# Side-chain replacements in a minibinder for adenosylcobinamide kinase

The surface of adenosylcobinamide kinase covered by this 64-residue minibinder includes a hydrophobic patch on helices, a polar loop beside it, and a loop rich in glycine and basic residues.

Target sequence: MGKIVFVTGGRRSGKSAYAQNLAESLKNKPMLYIATCPVIDEETKTRIENHKRDREGAGWDTKEETVDIAGVIREAKGYKTILVECLTLWINNIMFEAGKNGEQVTELTVSKLAQDALAECRKSDSTVIFVSNEVGLGIIPDNRLARNFSDIAGRVNQIIAGEADQAVMMASGLPITLK

Starting binder: MSYAQFFALLFGGEFKEFLRNNPGLEPFAEVFDEDILQSDTEEAKKIREVIEEFAHKFRDDLLQ

This is the structural model for those sequences.
Amino acid sequence: MGKIVFVTGGRRSGKSAYAQNLAESLKNKPMLYIATCPVIDEETKTRIENHKRDREGAGWDTKEETVDIAGVIREAKGYKTILVECLTLWINNIMFEAGKNGEQVTELTVSKLAQDALAECRKSDSTVIFVSNEVGLGIIPDNRLARNFSDIAGRVNQIIAGEADQAVMMASGLPITLK
Amino acid sequence: MSYAQFFALLFGGEFKEFLRNNPGLEPFAEVFDEDILQSDTEEAKKIREVIEEFAHKFRDDLLQ
């Protein structure tokens, strides 16, 4: 059974660099990067391809998946290291897709999806690293949708961190061990 | 609603700060909401125009 790692922090805290460096330091190949940022225009597409090329030079395969991270983890059991970037955009994507049908997303809905992803982690021998934003560190909810997002993100962070074997909060580029 | 417009609503506080920090855009922070995104006013058109820049910049901030 592999390890679950949770890395959180505010905007520009160094969380992505820390998580990627941690993953690469394990020297457990092959490595999979699950990118939750959707391709929405040509500028984003070019940036995604440049980042993907750079990661390939460091030994990463990339899977673009905006919603079904549990499914990707399930199909990626041949990978020794998996990095999920990031839970923040993942929650945004779930809410965006539901909104197309006029549907509301609840904490219970996203909590189940987070538990499904964790269940796939527990079935795997891979080390899975989740990156998220610490709610309240650079995210200011000013409307009902933003408050709902903040509540969901806070709950997801608790769920993933609760099941994690390691959890780190980045502050000013420095890791603070949470567990 | 586009992805970028949804993103700006979800992070509405941050988008309003983006508007306040850009010369000439400050008044739009006081009128920005979901309803204006669907309107045909000149204000709405200007807001939609800058949403893409915000989405790219703030997405980068979130990921770092």

All structures and outcomes here are computed predictions, not experimental results.

The binder's first helix lies against target Met95, Phe96, Leu145 and Phe149, its second meets target Asp142, and its C-terminal end follows target Arg11 to Ser16. Each variant is compared with the template, the best design so far, which changes only when a replacement improves on it.

## F7L

Think of F7L as a predicted downgrade to binding. Binder Phe7, in the first helix, only grazes target Leu89 and Asn92, and leucine grazes Asn92 alone. Binder Leu62 also loses contact with target Ile139. Such small changes do not clearly explain the result.

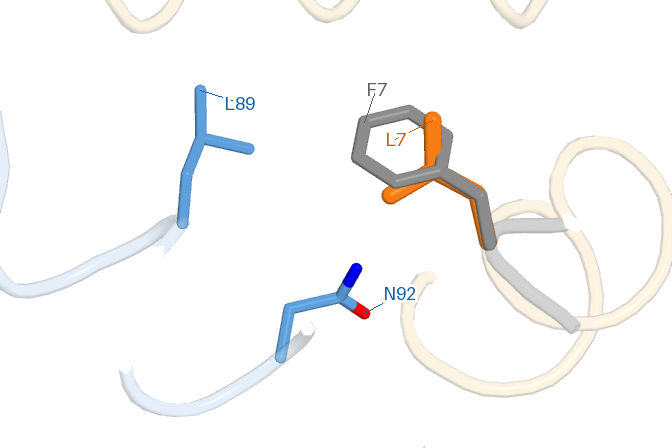
F7L beside target Leu89 and Asn92, with the old side chain gray, the new one orange and target residues blue. Each close-up shows one of several predicted models, with close polar atoms joined by dashes; the text follows the consensus of the predictions, so the two can differ.

## D61E

Carrying D61E, the binder is predicted to bind like the template. Binder Asp61, in the fifth helix, forms salt bridges with target Arg11 and Arg12. The longer glutamate bridges only to Arg11 but rests against both and keeps the backbone hydrogen bond to Arg12, apparently an even trade.

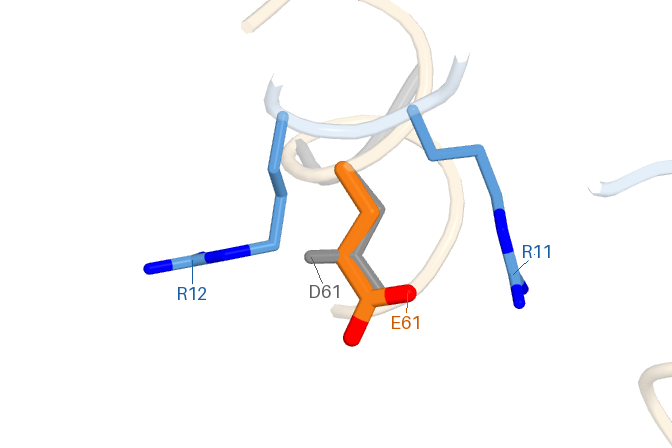
D61E with target Arg11 and Arg12.

## K16Y

With K16Y, the binder's modelled hold on the target loosens greatly. Binder Lys16, in the second helix, forms a salt bridge with target Asp142, which uncharged tyrosine cannot do. The variant cannot be placed reliably on the target, so its contacts are unknown.

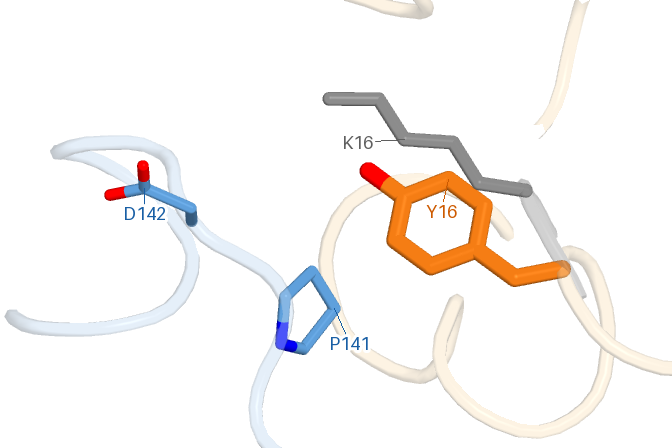
K16Y with target Pro141 and Asp142.

## Q64H

Once Q64H is made, the predicted interaction stays about as strong as the template's. The binder's terminal Gln64 lies against target Arg12 and hydrogen-bonds to it. Histidine gives up both contacts, but keeps backbone hydrogen bonds with target Gly14 and Lys15 and adds one with Ser13.

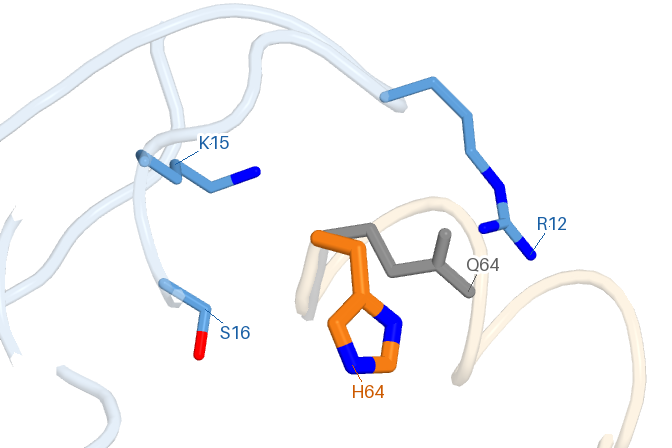
Q64H with target Arg12, Lys15 and Ser16.

## Q64A

Think of Q64A as neutral for predicted binding. Alanine loses the hydrogen bond to target Arg12 but still touches it, and the backbone bonds to Gly14 and Lys15 remain. Both variants at this position suggest that its backbone matters more than its side chain.

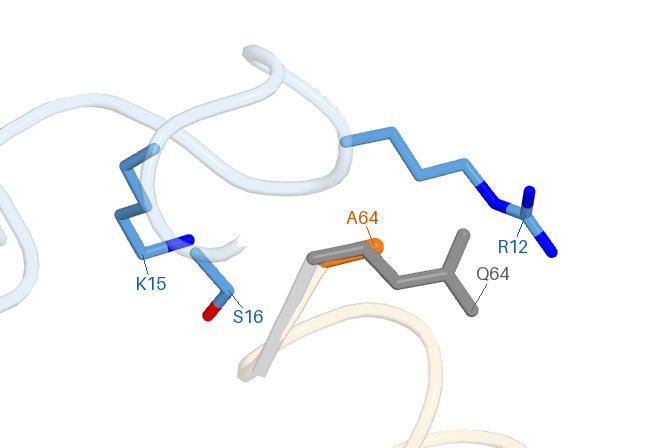
Q64A with target Arg12, Lys15 and Ser16.

## R59E

Carrying R59E, the binder is expected to bind much as the template does. Binder Arg59, in the fifth helix, rests on target Cys37 and Leu89, close to the like charge of Arg47. Glutamate forms a salt bridge with Arg47 but loses that packing, while binder Tyr3 loses its hydrogen bond to target Asn93. Gain and losses may cancel.

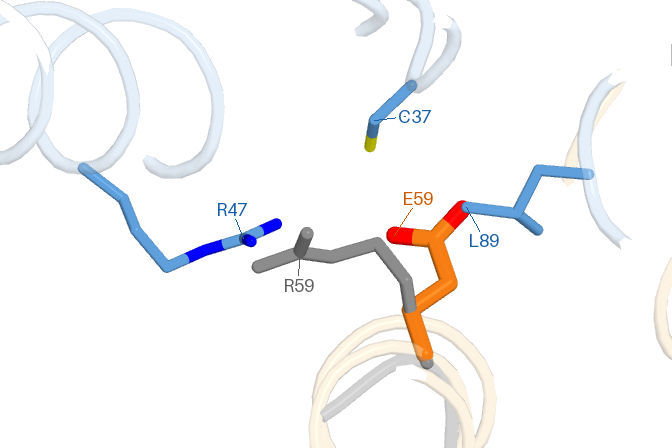
R59E with target Cys37, Arg47 and Leu89.

## G12R

With G12R, the computed hold on the target is essentially unchanged. Binder Gly12, at the start of the second helix, only brushes target Asp142 and Asn143. Arginine pairs with the charge of Asp142 and leans on Asn143. Losses elsewhere, including the backbone hydrogen bond from binder Leu9 to target Asn143, may offset this.

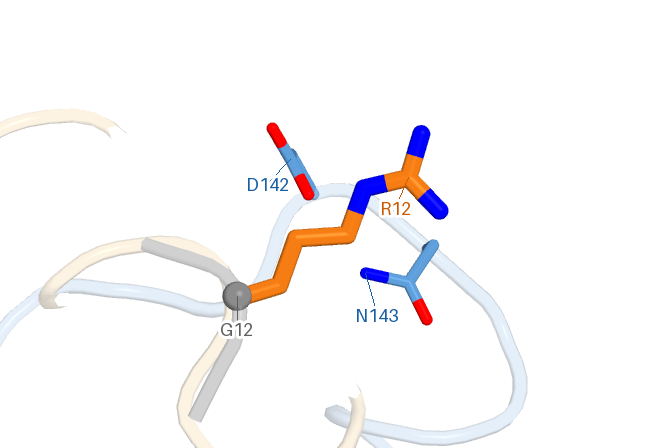
G12R with target Asp142 and Asn143.

## L10V

Once L10V is made, the predicted interaction is strengthened. Binder Leu10, in the first helix, contacts target Asn92, Met95, Leu145 and Phe149. Valine keeps only the last two, and binder Asp61 loses its salt bridge to target Arg11. Lost contacts do not explain a gain, though the smaller hydrophobic side chain may fit the patch more easily. L10V joins the template.

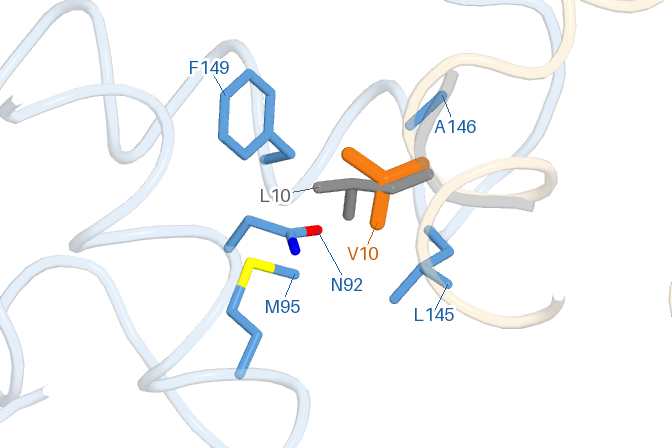
L10V with target Asn92, Met95, Leu145, Ala146 and Phe149.

## L62D

Think of L62D as a downgrade to modelled binding. Binder Leu62, in the fifth helix, sits against target Arg11 and Thr88, and its backbone hydrogen-bonds to Lys15 and Asn133. Aspartate loses those bonds and Thr88, forming salt bridges with target Arg11 and Arg12, while binder Asp61 lets go of Arg12. The new charge seems to compete with its neighbour and shift the segment.

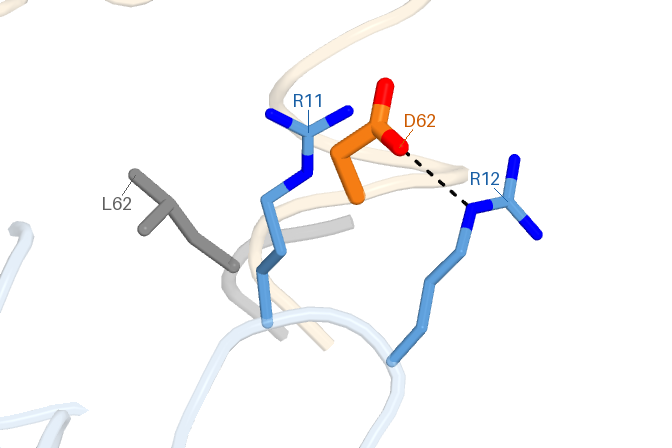
L62D with target Arg11 and Arg12, the old binder superimposed on the new pose.

## F7H

Carrying F7H, the binder is predicted to bind far worse than the template. Like leucine, histidine keeps a faint contact with target Asn92 and loses the one with Leu89. The contacts do not account for so large a drop. Binder Phe7 may support the binder's own fold, which a smaller or more polar side chain could unsettle.

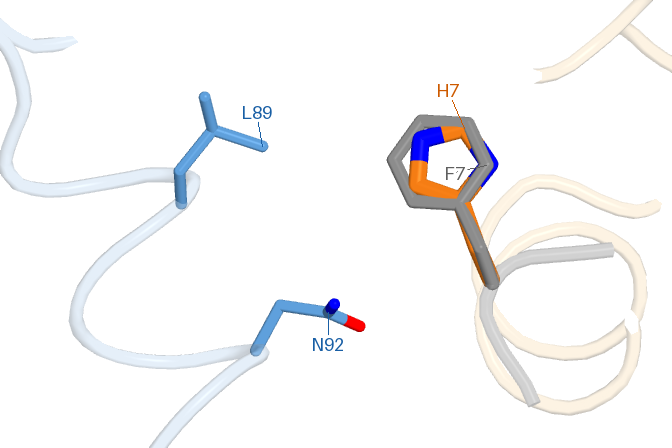
F7H with target Leu89 and Asn92.

## K57Y

With K57Y, the predicted hold stays about the same. Neither lysine nor tyrosine at this position in the binder's fifth helix makes lasting contact with the target, which probably explains the tolerance.

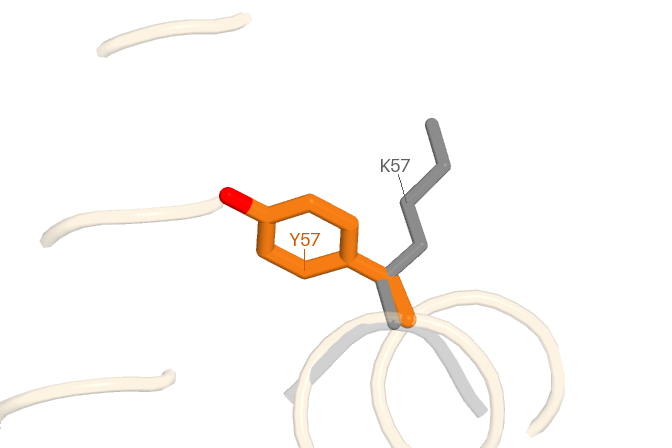
K57Y, with no target residue near enough to draw.

## F58Q

Once F58Q is made, the modelled interaction is preserved. Binder Phe58, in the fifth helix, lies against target Arg11, which glutamine hardly reaches. Binder Asp61 regains its salt bridge with Arg11, and binder Phe7 settles onto target Leu89 and Asn92, perhaps compensating.

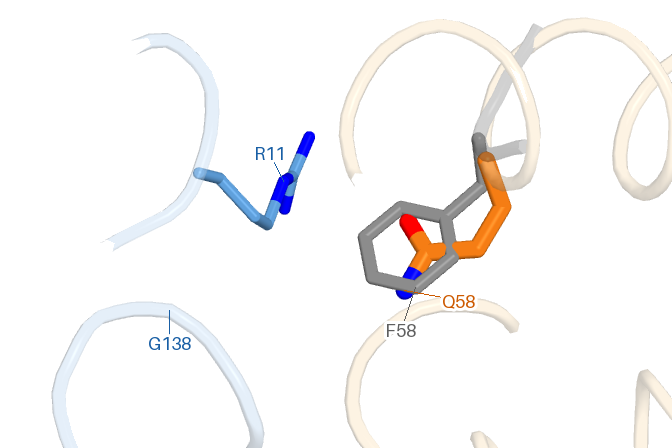
F58Q with target Arg11 and Gly138.

## G12S

Think of G12S as a predicted upgrade to binding. Where glycine made only glancing contact, serine hydrogen-bonds to both target Asp142 and Asn143. Its small polar side chain seems to suit this loop well enough to outweigh hydrogen bonds lost from binder Gly13 to target Asp142 and from binder Gln64 to target Arg12. G12S joins L10V in the template.

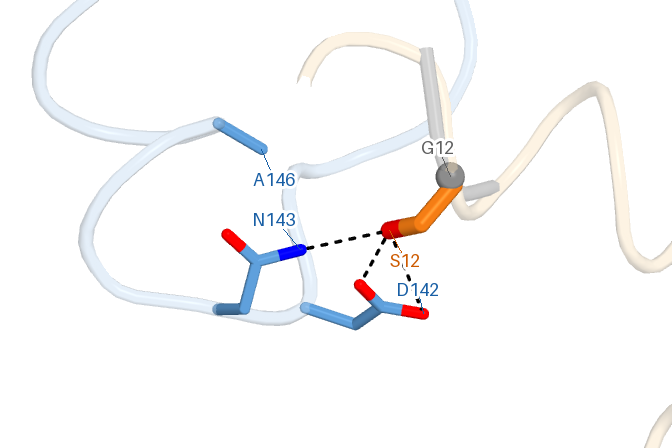
G12S with target Asp142, Asn143 and Ala146.

## K16E

Carrying K16E, the binder is expected to bind worse than the template. Glutamate loses lysine's salt bridge to target Asp142 and finds no stable partner, and binder Ser12 also loses its bond to Asp142. Together with K16Y, this suggests that a positive charge belongs opposite that aspartate.

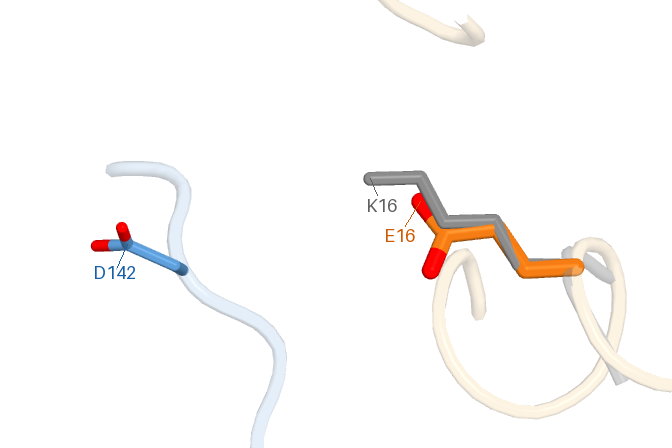
K16E with target Asp142.

## F11Y

With F11Y, the predicted hold loosens sharply. Binder Phe11, in the loop after the first helix, rests against target Phe149. The variant has no dependable modelled position, so its contacts cannot be read. One possibility is that tyrosine's hydroxyl is costly to bury in hydrophobic surroundings.

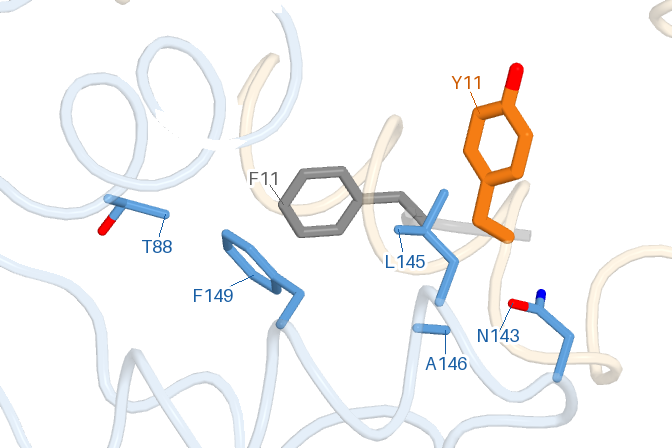
F11Y superimposed on the earlier design's pose, with target Thr88, Asn143, Leu145, Ala146 and Phe149.

## S12Y

Once S12Y is made, the computed interaction is undermined. Tyrosine leans on target Asn143 but loses serine's hydrogen bonds to Asp142 and Asn143. Since arginine also brought no gain here, short-reach hydrogen bonding appears more useful than bulk.

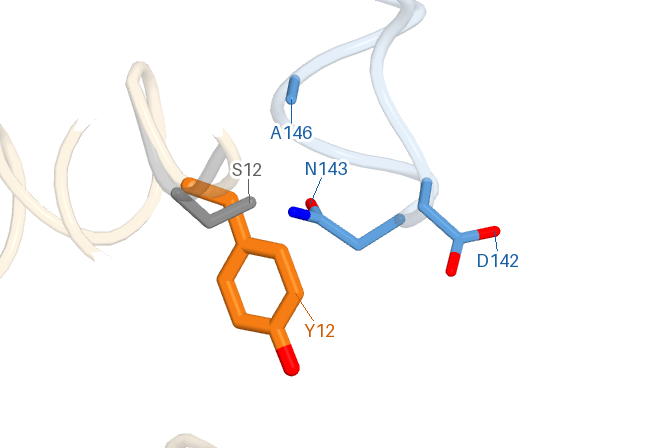
S12Y with target Asp142, Asn143 and Ala146.

## The design with L10V and G12S

The best design carries L10V and G12S. It is predicted to bind far better than the starting binder, and its interface is modelled with confidence.

Final binder: MSYAQFFALVFSGEFKEFLRNNPGLEPFAEVFDEDILQSDTEEAKKIREVIEEFAHKFRDDLLQ

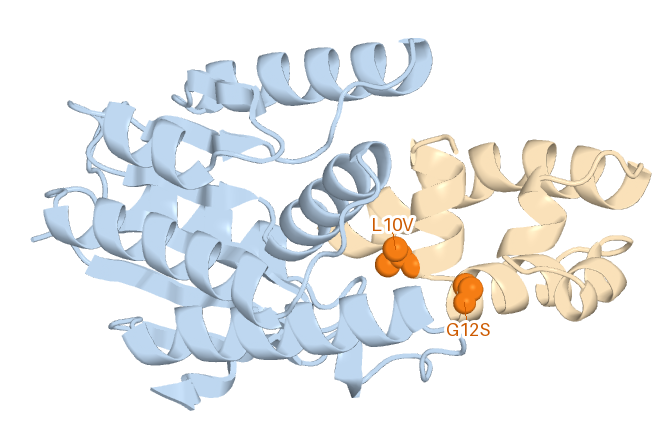
The whole final complex, with the target pale blue, the binder pale orange and the side chains from L10V and G12S as orange spheres.

## What this target wants from a binder

On the hydrophobic patch, the predictions favor a compact valine at binder position 10, against target Leu145 and Phe149, and phenylalanine at 11. They also favor keeping binder Phe7, despite its sparse contacts. Binder Tyr3 and Phe6 cover target Asn92 and Phe96, though no variant tests them.

At target Asp142 and Asn143, they favor a small hydrogen-bonding serine at binder position 12 and a positive lysine at 16. Along the basic loop, they favor leucine at binder position 62, within a stretch held by backbone hydrogen bonds. Binder positions 57, 58, 59, 61 and 64 tolerate the replacements tried.

The predictions argue against leucine or histidine at binder position 7, tyrosine at 11, 12 or 16, and negative charge at 16 or 62. They also give little reason to add a salt bridge at the cost of existing packing or hydrogen bonds.